# A nanobody against a sigma-24 subunit, swap by swap

The surface this nanobody comes to cover is mostly helical, mixing hydrophobic side chains with charged ones. It belongs to an ECF-subfamily sigma-24 subunit of RNA polymerase from Desulfovibrionales. All structures and binding outcomes here are computed, not measured.

Target: MEQWENQDDAWAVSRTLQGDTKAFSVIVRRYQGPIFRLMLRFSRDEHAAGELAQDAFVRAFERLESYDSKRRFFTWLYTLALNLARDHSRRYARTAFEHHGLELAGSDGGNDPLAILEGARLHDALRDLPPKYKEALALRYIEGMSLAEVAATLGLSMSGVKMRIHRALRMLRESYGENR

Starting nanobody: QVQLQESGGGLVQAGGSLTLSCAVSGLTDDGYPMGWFRQAPGKEREFVAAISWALGLKYYTDSVKGRFTISRDNAKNTVFLQMNSLKPEDTAVYYCAAKGRPSILGLTNPEEYDYWGQGTQVTVSS

The predicted pose of the binder on its target:
Amino acid sequence: MEQWENQDDAWAVSRTLQGDTKAFSVIVRRYQGPIFRLMLRFSRDEHAAGELAQDAFVRAFERLESYDSKRRFFTWLYTLALNLARDHSRRYARTAFEHHGLELAGSDGGNDPLAILEGARLHDALRDLPPKYKEALALRYIEGMSLAEVAATLGLSMSGVKMRIHRALRMLRESYGENR
Amino acid sequence: QVQLQESGGGLVQAGGSLTLSCAVSGLTDDGYPMGWFRQAPGKEREFVAAISWALGLKYYTDSVKGRFTISRDNAKNTVFLQMNSLKPEDTAVYYCAAKGRPSILGLTNPEEYDYWGQGTQVTVSS
């Protein structure tokens, strides 16, 4: 295991800012999965998602001096990437959530047919939710963020994120037919 | 710190029933999936049942569908596996497991679970 792969985000950011640009590869390796999944939810195909993910990391590298070290780095990175993804989606007058939202959600269990089926079922159930609820559920249950991290990413208070998740789950259960 | 402790295993005749319990501490958020796995001698751990609190869905491997039921008592922080119509093929060490992060996916893969109990032996005699 490379010693750089075991260093925290603060180390990698500091080394990058000091001119050791290879240290930024730690950030890319660590977060390329989540950022690619985000971009797939806003893109029509994997090629476009890959380009957006690369753009997100280039943008993060360029703006690294503006990162507030009091925030968790991933939250800052994800917010930056989410804004880029939203700008892309508006330019094409469509949201790709409905086309690609969960295709890679079960990729960490890629040899498990139930993990793939569960991802497809979640995608189908999410289709009709308002975007703000889809985003909250994706961050919470697809990306595995804590409530505090979701709140920071979406600009919500802790009580606000709890309410949004609760409401989103209720809507999802009602759409899914789980009220029996 | 998260701790899981199974109980309720034992020897039972084929056709009989057992209820396994898993006492859970350190997990109070309903976002974390939990499941039961089993390992027969000389075999790999295999998925038995899981519960997704977020959606209220229960999943079972095909060989136990209709015979086993997973459930949870939030007041007691306890997860259960009710096992009915037991067969000799159900003989195994049964493990309770929990994920360390919110998730809806990867419920059947033991490598996706971060916390494990010590296991409880279930033996079904013919």
């Amino acid at each position: 295991m490379e010693q750089w792969e075991n260093q925290d985000d603060a180390w990698a950011v500091s080394r990058t800012l000091q001119g050791d640009t290879k240290a930024f590869s730690v950030i890319v390796r660590r977060y390329q999965g989540p950022i690619f999944r985000l971009m797939l939810r806003f893109s029509r195909d994997e090629h476009a998602a890959g380009e957006l993910a690369q753009d997100a990391f280039v943008r993060a590298f360029e703006r690294l001096e503006s990162y507030d070290s009091k925030r968790r780095f991933f939250t800052w990175l994800y917010t930056l990437a989410l804004n880029l993804a939203r700008d892309h989606s508006r330019r094409y007058a469509r949201t790709a959530f409905e086309h690609h939202g969960l295709e890679l959600a079960g990729s960490d269990g890629g040899n498990d047919p139930l993990a793939i089926l569960e991802g497809a079922r979640l995608h189908d159930a999410l289709r009709d939710l308002p975007p703000k609820y889809k985003e909250a559920l994706a961050l919470r249950y697809i990306e595995g963020m804590s409530l505090a991290e979701v709140a920071a990413t979406l600009g919500l208070s802790m009580s606000g994120v709890k309410m949004r998740i609760h409401r989103a789950l209720r809507m999802l259960r009602e759409s899914y037919g789980e009220n029996r | 710190q998260v701790q899981l402790q199974e109980s309720g295993g034992g020897l039972v005749q084929a056709g009989g029933s057992l209820t396994l319990s898993c006492a859970v501490s350190g997990l109070t958020d309903d976002g974390y999936p939990m499941g039961w796995f089993r390992q027969a001698p000389g075999k790999e751990r295999e998925f038995v049942a899981a519960i997704s609190w977020a959606l209220g869905l229960k999943y079972y491997t095909d060989s136990v569908k209709g015979r086993f039921t997973i459930s949870r008592d939030n007041a007691k922080n306890t997860v259960f596996l009710q096992m009915n119509s037991l067969k000799p093929e159900d003989t195994a060490v049964y493990y309770c497991a929990a994920k360390g992060r919110p998730s809806i996916l990867g419920l059947t893969n033991p490598e996706e679970y971060d916390y494990w109990g010590q296991g409880t032996q279930v033996t079904v005699s013919s």

Numbering runs sequentially along each chain, not by an antibody scheme. Each candidate is made from, and compared with, the incumbent, the best design so far. Swaps are always in the binder, and target residues are identified as such.

## A54V + L105G + N109S + E112R

One swap falls in CDR2 and three in CDR3. The starting design has no dependable placement on the target, so the old residues have no assignable partners. Probably, this set leaves the binder binding less tightly. The candidate is also unplaced, so contacts cannot explain the drop.

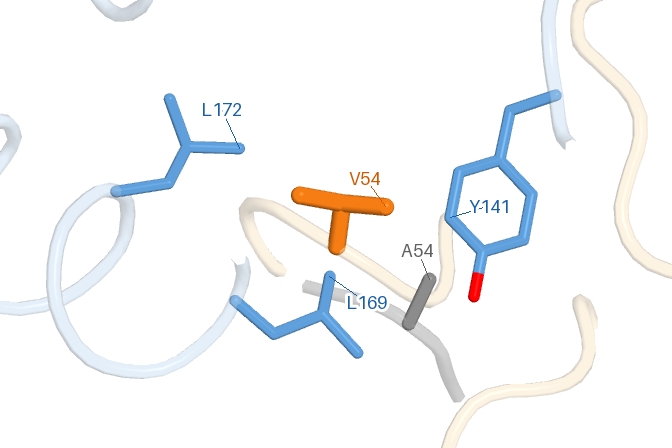
A54V near target Tyr141, Leu169 and Leu172, with the old side chain gray, the new one orange and target residues blue. These views use one predicted model apiece and draw its polar contacts as dashes; the text goes by what most predictions agree on, which may be fewer bonds.

## P102Y + S103P

These swaps move a proline one step along CDR3, again with no known contacts to lose. They likely disfavor complex formation. Moving a proline changes the shapes a loop can take, but with no settled pose the cause stays open.

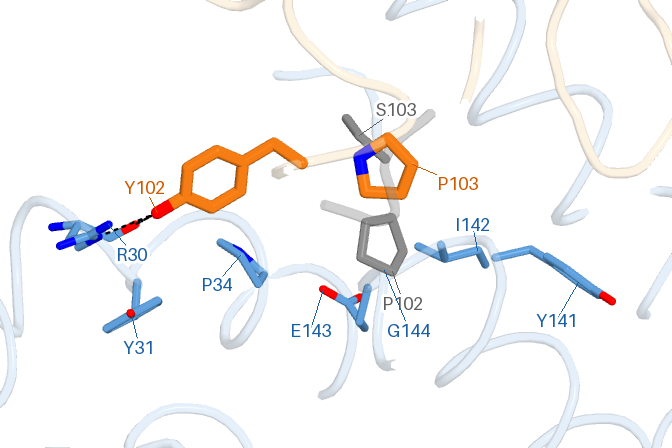
P102Y + S103P near target Tyr141, Ile142 and Glu143, with the old binder laid onto the new pose.

## D29N + L105V

This pair removes a CDR1 charge and shortens a CDR3 side chain, neither with an established partner. In this model, the binder appears worse at binding the target. Its placement remains uncertain, and neither swap can be singled out.

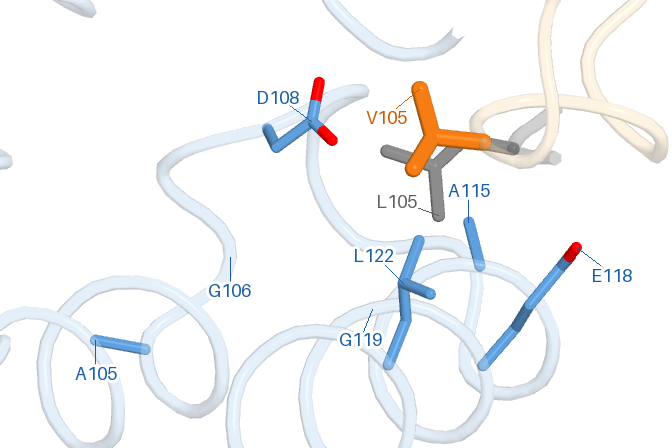
L105V near target Ala115, Glu118 and Leu122.

## D29P

Asp29, still without a known partner, becomes a rigid proline. With D29P in place, the binder is predicted to underperform the incumbent. No reliable pose shows whether lost charge or a constrained backbone is responsible.

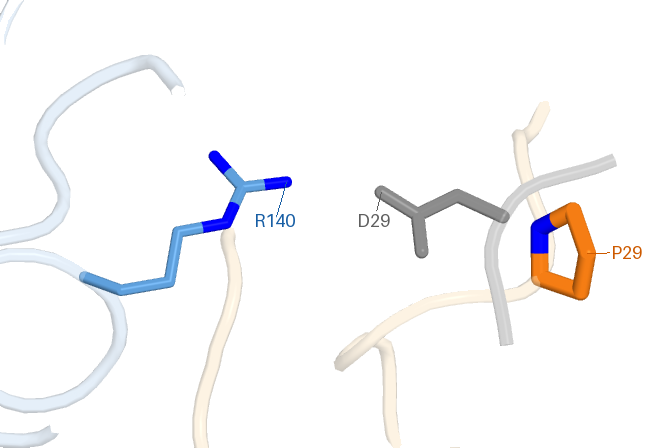
D29P near target Arg140.

## I104V

Ile104 in CDR3, also without defined contacts, loses a single methyl group. With I104V in place, predicted binding rises sharply. A credible pose emerges, with a hydrogen bond between the backbones of Val104 and target Tyr141. The smaller side chain plausibly lets the loop come close enough for that pairing. This candidate becomes the incumbent.

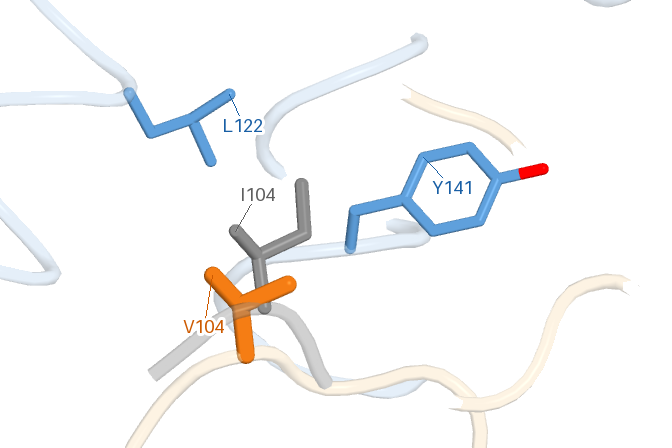
I104V near target Leu122 and Tyr141.

## T108P

Thr108 in CDR3 hydrogen-bonds to target Asp112 and rests against target Leu114. T108P leaves the binder's predicted hold far looser than the incumbent's. The pose is no longer dependable. Proline removes the hydroxyl and backbone NH, and its ring may force the loop out of shape.

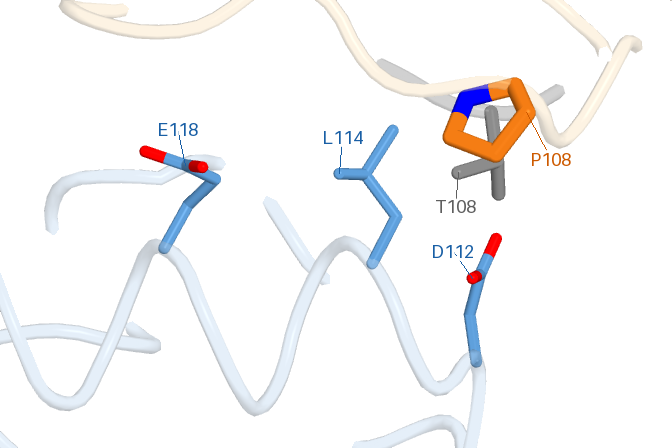
T108P near target Asp112, Leu114 and Glu118.

## L105F

Leu105 makes a hydrophobic contact with target Ile142. Probably, L105F leaves the binder binding much less tightly, and it cannot be placed reliably. Phenylalanine is also hydrophobic, so the likely problem is shape: a broad, flat ring may not fit where leucine does.

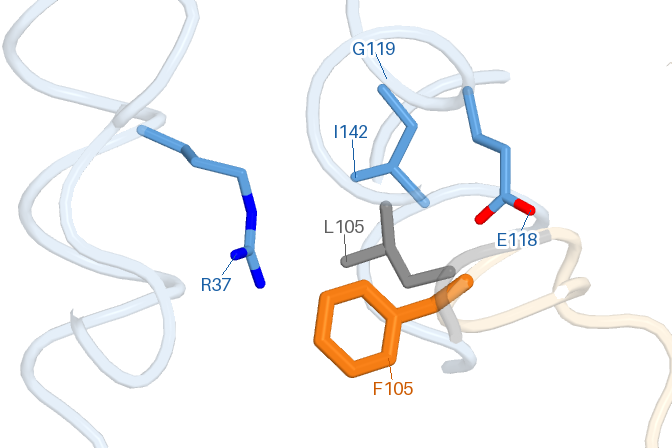
L105F near target Arg37 and Ile142, with the variant laid onto the earlier design's pose.

## K58R + R101T

The backbone of Lys58 in CDR2 hydrogen-bonds to target Arg121, while Arg101 in CDR3 only grazes target Glu143 and Gly144. The pair likely favors complex formation and is carried forward.

The binder repositions, Arg58 bonds to the backbone of target Arg180, and Thr101 just brushes target Gly144. Ala54 loses contact with target Leu169, and Leu55 loses its backbone bond to target Tyr176. Arginine's reach may help, as may dropping a long, little-used side chain at 101, but the effects cannot be separated.

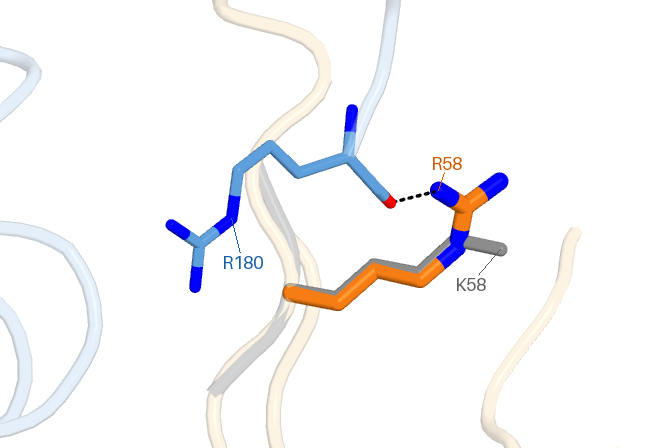
K58R near target Arg180, with the old binder laid onto the new pose.

## Y32P + L107T

Tyr32 in CDR1 skims target Arg140, and Leu107 in CDR3 has no consistent partner. In this model, the pair appears to leave the binder far worse at binding, with no settled pose. Such sparse contacts do not explain the loss; either residue might be supporting loop structure.

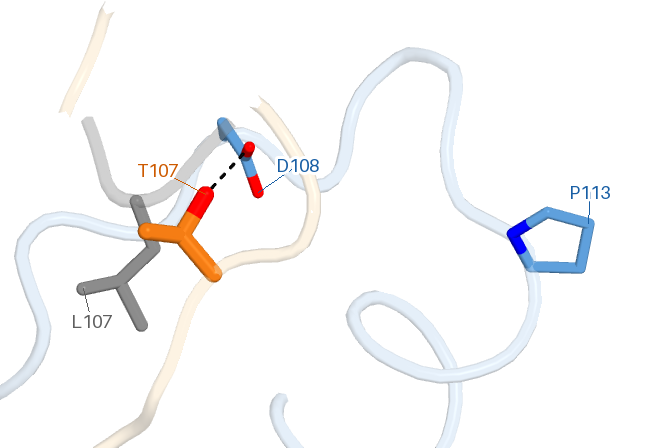
L107T near target Asp108 and Pro113.

## A54I + R58K + T101Q + L105G

Ala54 lies against target Tyr141, Arg58 bonds to target Arg180, Thr101 brushes target Gly144, and Leu105 contacts target Ile142. With these swaps in place, the binder is expected to underperform the incumbent badly, and its placement becomes uncertain. Isoleucine may crowd the target's tyrosine, while glycine gives up leucine's hydrophobic contact, though neither is tested alone.

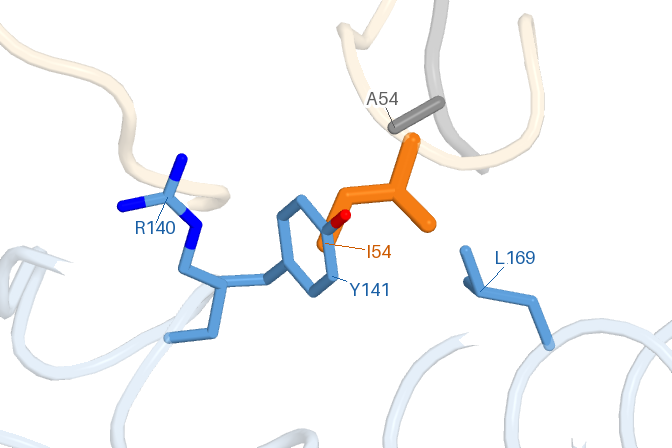
A54I near target Arg140, Tyr141 and Leu169, with the variant laid onto the earlier design's pose.

## E112Q

Glu112 in CDR3 makes no lasting contact with the target. With E112Q in place, predicted binding stays about level. The pose moves, but Gln112 finds no partner either, suggesting that this charge matters little. The incumbent stays.

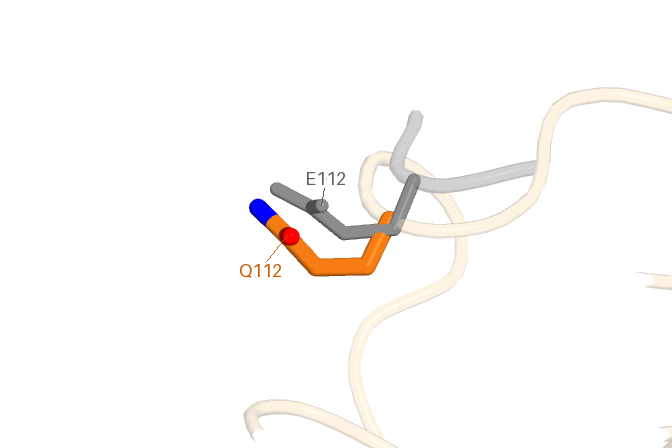
E112Q, with no target residue close enough to be drawn.

## L55I + Y59W + P102T + E112Q

In CDR2, Leu55 contacts target Tyr141, and Tyr59 covers target Pro113, Leu114 and Glu118. In CDR3, Pro102 sits against target Arg140, Tyr141 and Gly144, while Glu112 has no partner. These swaps leave the predicted hold tighter, and all four enter the incumbent.

In a shifted pose, Ile55 nestles among target Leu122, Tyr141 and Leu172, and its backbone bonds to target Tyr176. Trp59 lies along target Glu118 and Arg121. Thr102 stays against target Arg140 and Tyr141 and adds a hydrogen bond to the former's backbone, which proline cannot donate. Gln112 remains unengaged.

Elsewhere, the Arg58 backbone bonds to target Arg121, while Gly106 and Leu107 engage target Glu118. Fuller hydrophobic packing and added hydrogen bonds probably explain the gain. E112Q alone made little predicted difference, which points to the other three as a group.

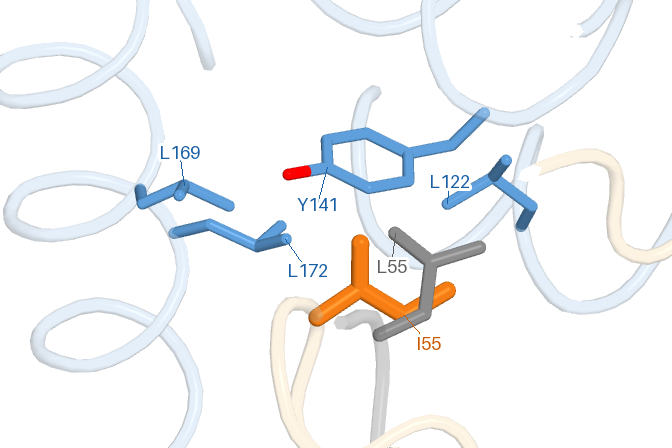
L55I near target Leu122, Tyr141, Leu169 and Leu172.

## L107I

Leu107 now touches target Glu118 and hydrogen-bonds to it through the backbone. Probably, L107I leaves the binder binding about as tightly. Ile107 keeps the packing without the bond, so a similar aliphatic side chain seems sufficient. The incumbent keeps leucine.

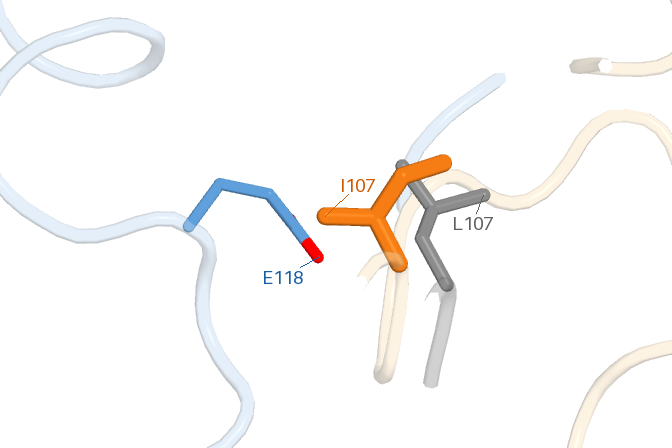
L107I near target Glu118.

## L57I + S103F + L105R + G106T

Leu57 contacts target Leu122 and Tyr176, and Ser103 bonds to the backbone of target Ile142. Leu105 sits against target Arg37 and Ile142, and the Gly106 backbone bonds to target Glu118.

This set likely disfavors complex formation strongly, and no reliable pose remains. Phenylalanine removes a bonding hydroxyl, arginine brings positive charge toward target Arg37, and threonine adds bulk where glycine had none. Any of these, or the reshaped side chain at 57, could contribute.

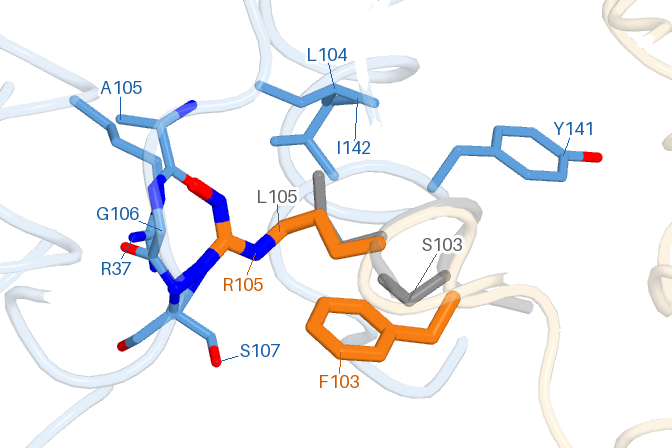
L105R and S103F near target Arg37, Tyr141 and Ile142.

## T108K

Thr108 now rests on target Leu114, with a backbone bond to target Glu118. In this model, T108K appears to leave the binder no better or worse at binding, and it is not kept. Lys108 only grazes target Leu117 and Glu118. Threonine's contacts thus seem dispensable, hinting that proline's earlier cost came from constraining the backbone.

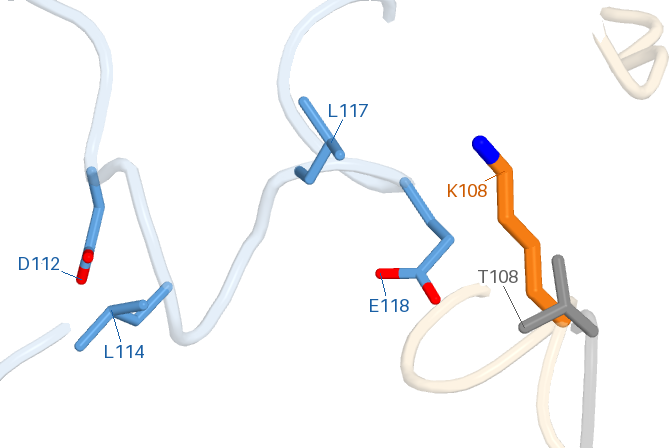
T108K near target Leu114, Leu117 and Glu118.

## D29M + I55F

Asp29 forms a salt bridge with target Arg140. Ile55 contacts target Leu122, Tyr141 and Leu172, with a backbone bond to target Tyr176. With both swaps in place, the binder is predicted to fall far short of the incumbent.

Met29 finds no partner, and Phe55 retains only target Tyr141 and Leu172. As the pose shifts, Arg58, Leu105 and Gly106 lose their links to target Arg121, Arg37 and Glu118, respectively. The missing salt bridge, an oversized ring, or both may be responsible.

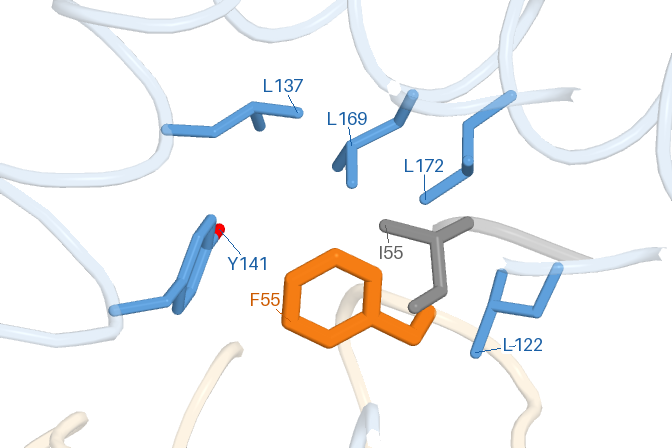
I55F near target Leu122, Tyr141 and Leu172.

## I55L + W59Y + T102P + V104I

These swaps restore four starting residues. Ile55 sits in the target's hydrophobic cluster, Trp59 covers target Glu118 and Arg121, Thr102 bonds to target Arg140, and Val104 pairs with target Tyr141. With the reversions in place, predicted binding falls steeply, and the pose becomes unreliable. This agrees with the earlier predicted gains from the opposite swaps, without showing how the loss divides among them.

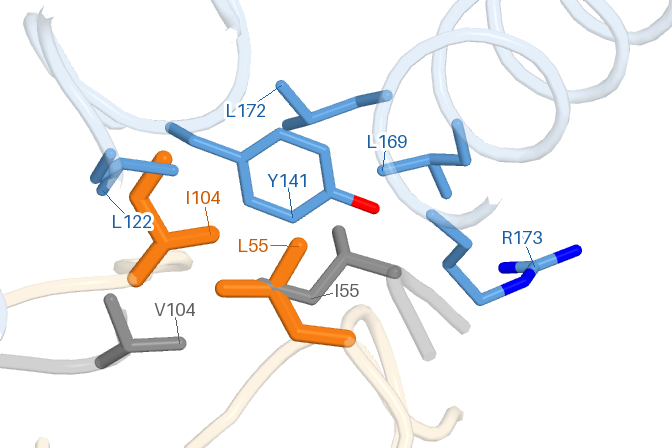
I55L and V104I near target Leu122, Tyr141 and Leu172.

## The final design

The best design carries L55I + K58R + Y59W + R101T + P102T + I104V + E112Q. It is predicted to bind far better than the start, with a moderately confident interface.

Final nanobody: QVQLQESGGGLVQAGGSLTLSCAVSGLTDDGYPMGWFRQAPGKEREFVAAISWAIGLRWYTDSVKGRFTISRDNAKNTVFLQMNSLKPEDTAVYYCAAKGTTSVLGLTNPEQYDYWGQGTQVTVSS

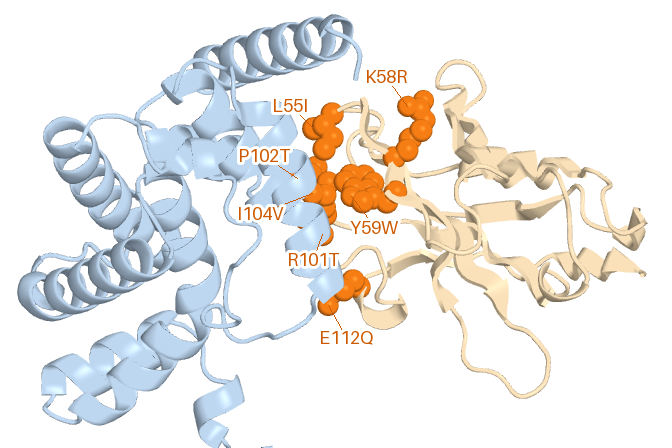
The whole complex, with the target pale blue, the binder pale orange and side chains that differ from the start as orange spheres.

## What this target wants from a binder

The predictions favor a CDR3 lying close along target Arg140, Tyr141 and Ile142. Thr102 and Ser103 offer small polar side chains to the target backbone, and Leu105 supplies aliphatic packing. Valine at 104, whose backbone pairs with target Tyr141, is the only predicted gain traced to a single swap. The backbone of binder residues 106 to 108 then engages target Glu118.

In CDR2, the predictions favor aliphatic Ile55 and Leu57 against the target patch of Leu122, Tyr141, Leu172 and Tyr176, with a small Ala54 alongside and Trp59 over target Glu118 and Arg121. In CDR1, acidic Asp29 complements target Arg140. Most of these preferences rest on contacts and combined swaps, so they are less certain.

The predictions argue against extra bulk at binder positions 104 and 105, proline at 29 or 108 and, more tentatively, an aromatic ring at 55. They leave room for isoleucine at 107, lysine at 108, and either glutamate or glutamine at 112.